Client: The target is maleylpyruvate isomerase from Rhodobacterales: MTERPTLFWISGSTPAWRVMLALTLKGVAFESRRLDTGEDENRQAQYLALNPKGQVPTPVWGDVVIRESLAILGWLDRAFPARPIWGQDAAEAASVWQDVALLIEDLHPHLSEVGLGLMRREVIPKEAITALEAETDAWCVRLEASNYLGGTAPMASDIWLYPALYWIGRGVALNANPPVSLTDFITSCPALAAWRARMAALPGVADTYPPHWRTS

The starting minibinder is: SEELEKEVKEIFEKLKNFLKGYPKDSASDYFGVEDDEGLNEFIKEFKEENPGLSKEDALEDLISFALYHPF

Consultant: All structures and outcomes here are computed predictions, judged at the binding interface rather than measured.

Client: Quick sanity check on E45→I/E49→L/H69→N: gain, loss, or wash?

Consultant: A predicted wash, so the start remains our reference. Both glutamates give up salt bridges to the target's R121, though L49 still touches it, suggesting those charges are dispensable here. N69 keeps the backbone hydrogen bond to target R18.

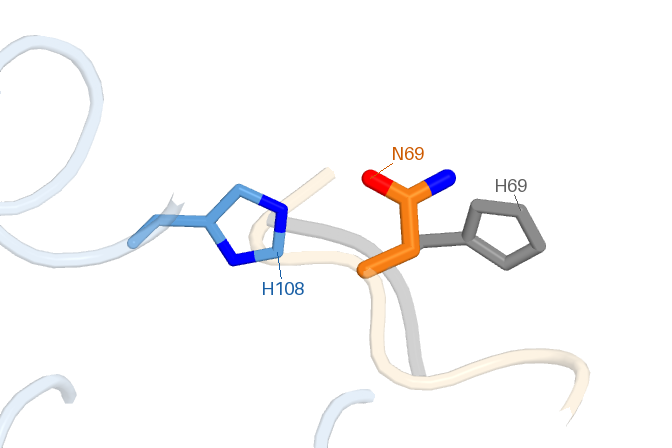
H69→N near target H108, with the old side chain gray, the new one orange and target residues blue. Throughout, dashed lines are the polar contacts of just the one model drawn; the description keeps to bonds found in a majority of the models.

Client: Is D57→E/F71→G a weaker or stronger partner for the target?

Consultant: Stronger, the predictions say, and it becomes the reference. The longer E57 keeps the contact with target H212 and the hydrogen bond to T215. G71 loses phenylalanine's contacts with target S69 and I104, while binder K14 gains a salt bridge to target D40. Neither change can be credited alone.

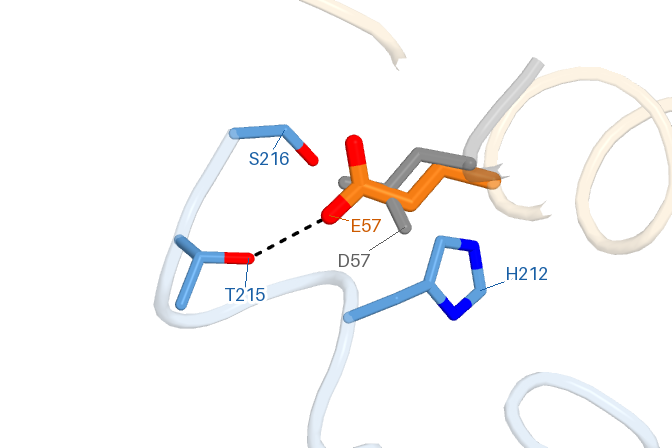
D57→E with target H212, T215 and S216.

Client: Does I63→L/F65→I outperform the reference at binding?

Consultant: No, they are predicted to perform alike, so the reference stays. L63 still meets the target's I10. F65 lies against target G115, M119, W167, R170 and G171, whereas isoleucine keeps only M119. The contacts don't explain why that costs so little.

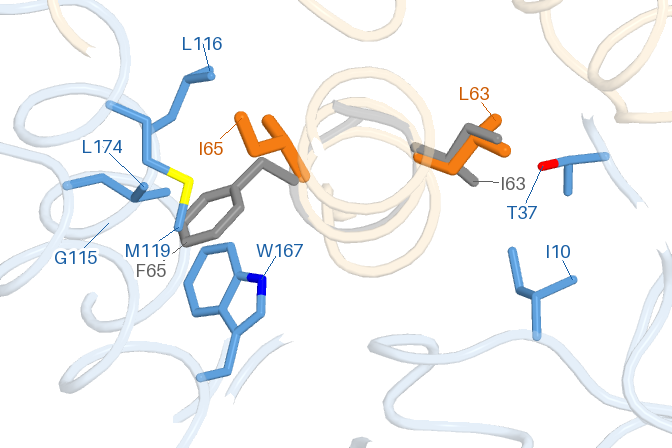
I63→L/F65→I with target I10, T37, M119 and W167.

Client: Does G21→Q/L59→T/Y68→L hold on to the target more tightly?

Consultant: Seemingly not; its modelled grip loosens. Q21 loses a backbone hydrogen bond to target Q55, and T59 lets go of T37. Y68, in the binder's tail, nestles among target T14, H108, L111, S112 and W167, but leucine reaches only W167. Any of these losses could contribute.

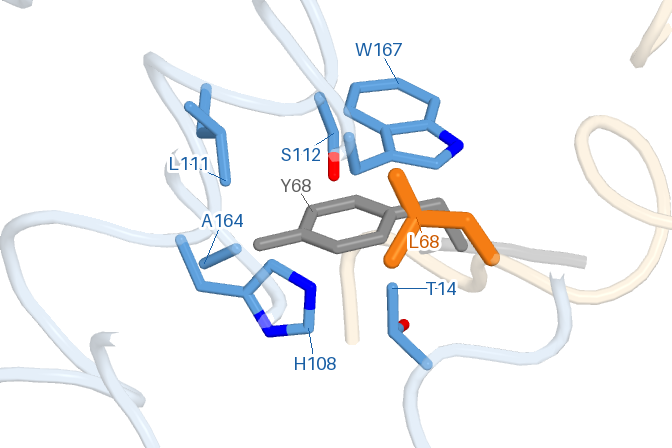
Y68→L with target T14, H108, L111, S112 and W167.

Client: Should G21→N/E45→L/F65→R go into the affinity-maturation round?

Consultant: No; it is predicted to undermine binding badly. No reliable bound arrangement emerges, so the new contacts are unknown. Arginine would bring positive charge into F65's largely nonpolar site beside the target's R170, a plausible but unproven cause.

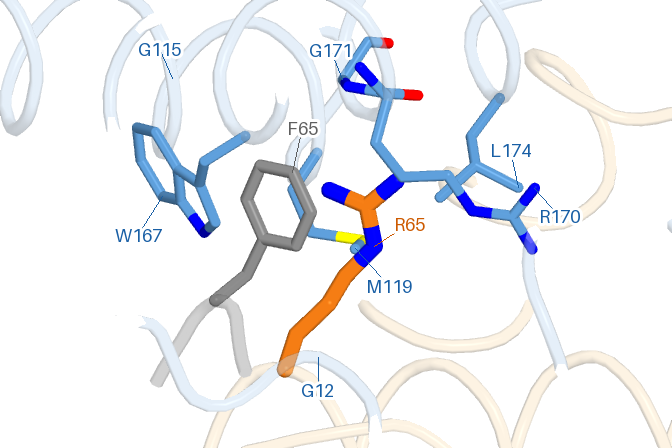
F65→R, laid onto the reference's pose, with target M119, W167 and R170.

Client: Would F31→N/L59→M hurt how this binder sticks to the target?

Consultant: Yes, it's predicted to hurt a lot. M59 preserves leucine's contact with target T37, but N31, in the second helix, loses the backbone hydrogen bond to target R120 and only grazes it and L116. The phenylalanine may help hold that helix in place.

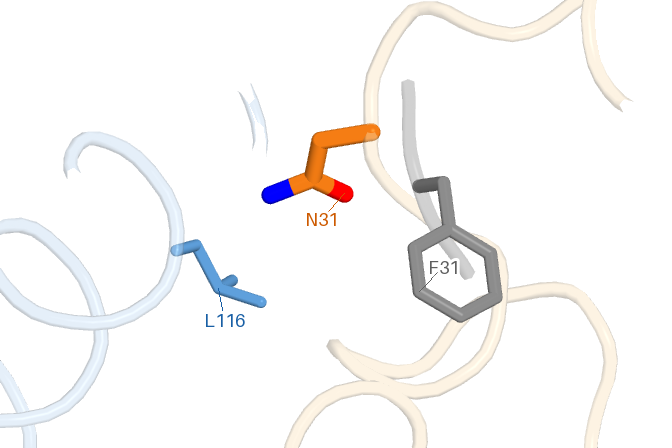
F31→N near target L116, with the old binder laid onto the new pose.

Client: Quick check on Y68→F/H69→I: gain, loss, or wash?

Consultant: A wash in the predictions. F68 keeps tyrosine's target neighbors and adds A164, so the ring seems to matter more than the hydroxyl. Position 69 only skims the target either way. Neither change is kept.

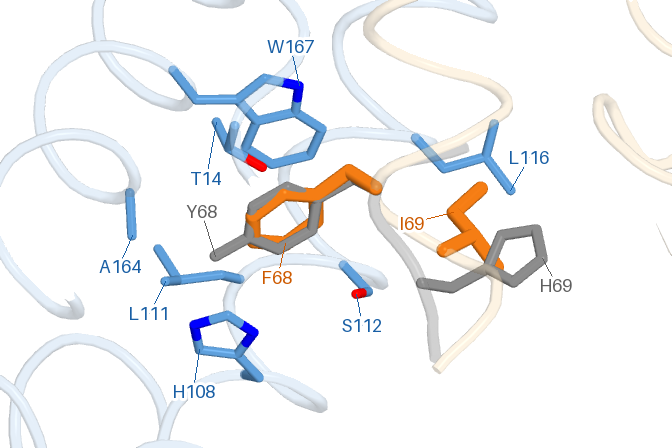
Y68→F/H69→I with target H108, S112, A164 and W167.

Client: Is E49→D/H69→E/P70→Y a weaker or stronger partner?

Consultant: Stronger, as modelled, and it is the new reference. The shorter D49 retains the salt bridge to target R121 and the contact with A176. E69 makes a hydrogen bond to target S112, which histidine merely brushed. Y70 gives up proline's contact with target H108 and engages little else. The new bond may help, but its effect isn't isolated.

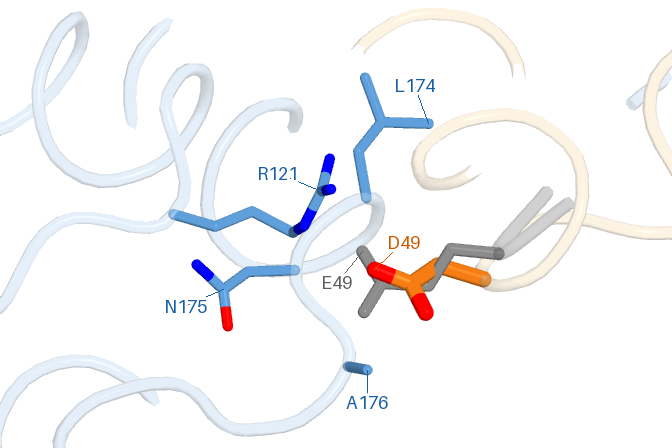
E49→D with target R121 and A176.

Client: Does F18→Q/L62→I outperform that reference?

Consultant: No, it is predicted to underperform. F18, in the first helix, covers the target's I10, T37 and N42. Glutamine hydrogen-bonds to target D40 and N42 but abandons I10, and polar bonds may not repay the lost hydrophobic contact. Position 62 stays at the fringe of target M119.

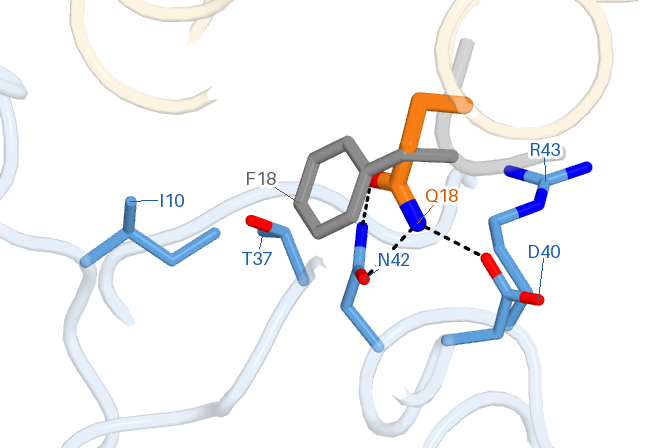
F18→Q with target I10, T37, D40 and N42.

Client: Does F46→W/Y70→S hold on more tightly?

Consultant: Seemingly not; the predicted grip loosens. W46, in the third helix, meets target M119 and L174 just as phenylalanine does, and S70 is as peripheral as tyrosine. Those contacts leave the drop unexplained.

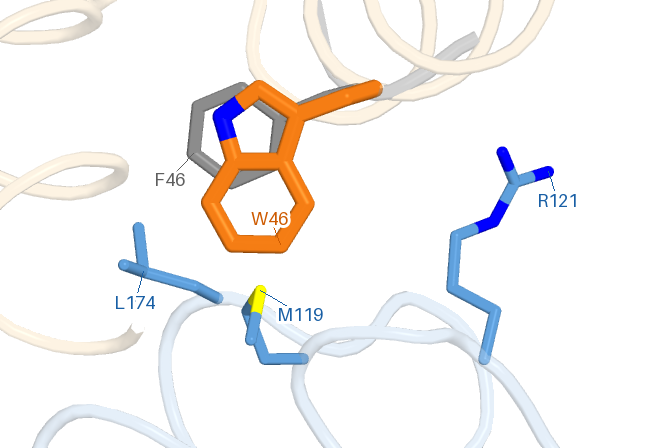
F46→W with target M119, R121 and L174.

Client: Should K14→G/E57→D/L62→M go into affinity maturation?

Consultant: Optional; predicted binding seems unaffected, so the reference stands. G14 loses lysine's contact with target G38, M62 remains marginal, and D57 holds target H212 and T215 as glutamate does. Either acid appears acceptable at 57.

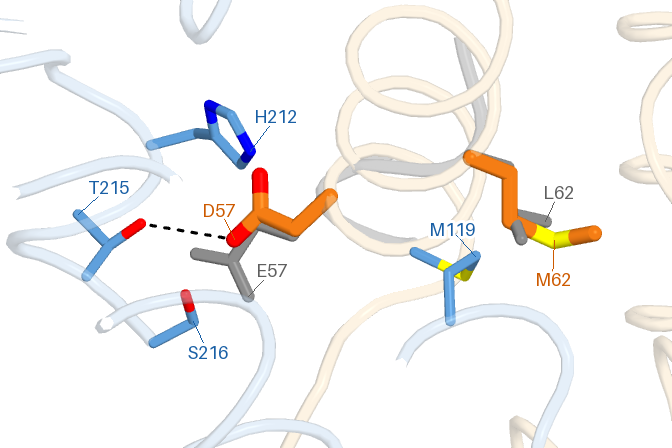
E57→D/L62→M with target M119, H212 and T215.

Client: Would D49→Y/D61→L/Y68→L hurt how it sticks?

Consultant: Yes, it's predicted to hurt severely. Y49 forfeits the salt bridge to target R121. L61, in the fourth helix, stays in contact but cannot reproduce aspartate's salt bridge to target R170 or hydrogen bond to H212. L68 gains a backbone hydrogen bond to target T14 but loses H108. Since an earlier design tolerates leucine at 49, I suspect 61 and 68 more.

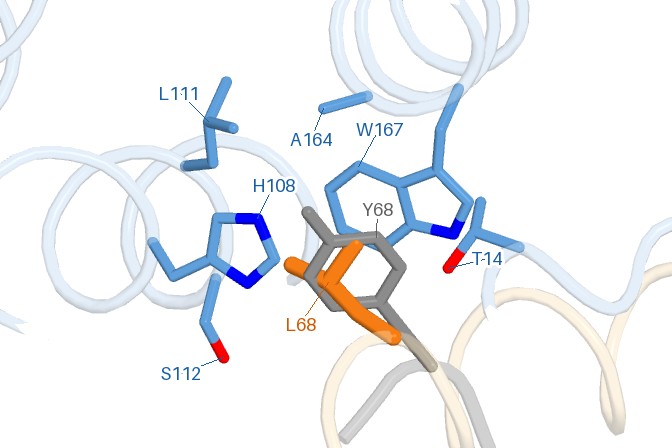
Y68→L with target T14, H108, L111, S112 and W167.

Client: And K14→T/Y30→E: gain, loss, or wash?

Consultant: A predicted loss. T14 in the binder still touches target G38, and E30 keeps the backbone hydrogen bond to target R120. Binder Y22 slips off target K53, but the contacts offer no clear cause.

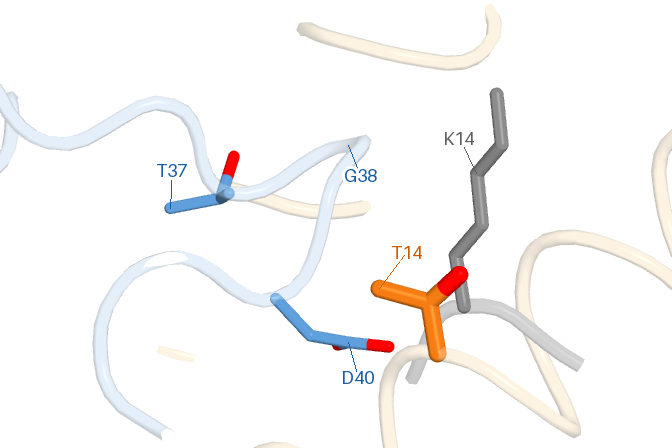
K14→T with target T37, G38 and D40.

Client: Is N17→K/F65→V a weaker or stronger partner?

Consultant: Apparently neither, by prediction, so the reference is unchanged. K17 turns a simple contact with target D40 into a salt bridge. V65 reaches only target L116 and M119, losing the ring's wider coverage. The effects might cancel, though isoleucine's earlier result also suggests that 65 accepts smaller hydrophobic residues.

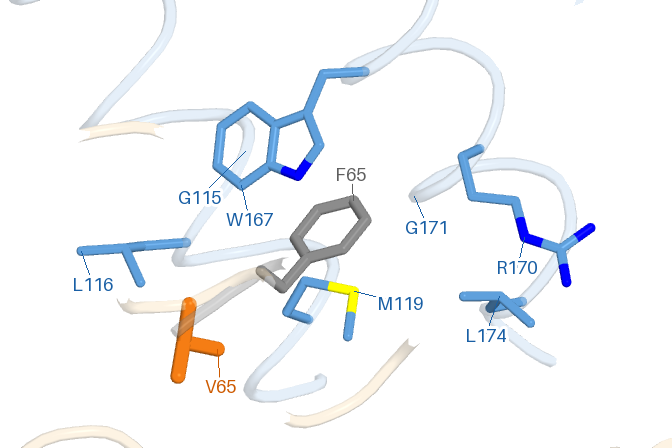
F65→V with target L116, M119, W167 and R170.

Client: Does E45→W/F46→I/E57→L outperform the reference?

Consultant: No, it is predicted to underperform by a wide margin. W45 leans on target R121, which glutamate hardly reaches in this reference. However, I46 keeps target M119 without L174, and L57 stays beside target H212 but cannot make the hydrogen bond to T215. Either loss could matter.

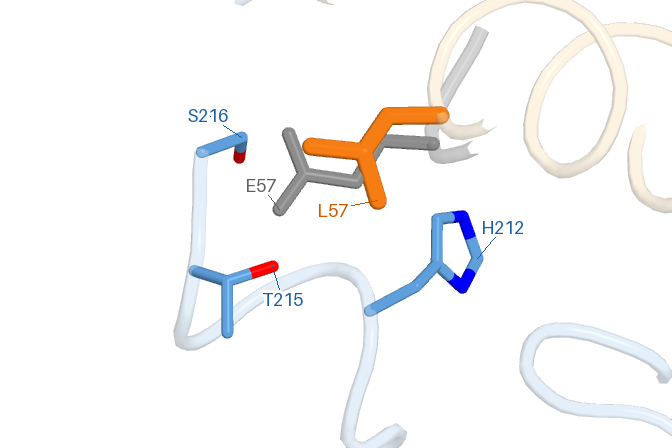
E57→L with target H212, T215 and S216.

Client: Which design comes out best overall?

Consultant: The one carrying E49→D/D57→E/H69→E/P70→Y/F71→G. It is predicted to bind far better than the start, with a confidently modelled interface. Its sequence is: SEELEKEVKEIFEKLKNFLKGYPKDSASDYFGVEDDEGLNEFIKEFKEDNPGLSKEEALEDLISFALYEYG

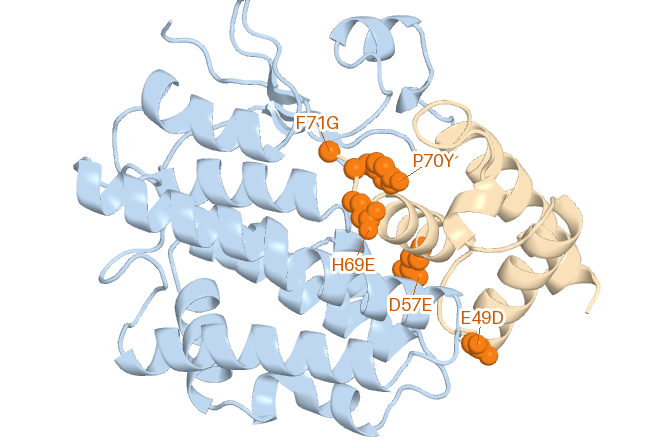
The final complex, with the target pale blue, the binder pale orange and side chains that differ from the start as orange spheres.

Client: So what does this target want from a binder?

Consultant: The predictions favor hydrophobic anchors with well-placed acids, though the changes come in groups, so individual roles are inferred. The anchors are F18 on target I10 and T37, F42 on M119, F46 on M119 and L174, and tyrosine or phenylalanine at 68 against H108, L111 and W167. Position 65 suits a nonpolar side chain facing target M119, not necessarily an aromatic one.

The favored acids are D61 against target R170 and H212, and either acid at 57 for T215. The best design also pairs D49 with target R121 and E69 with S112, though both positions tolerate uncharged residues in some designs, and it ends in glycine.

The predictions caution against polar replacements for F18, Y30 or F31, arginine at 65, replacing G21, resizing F46, and leucine at 57, 61 or 68.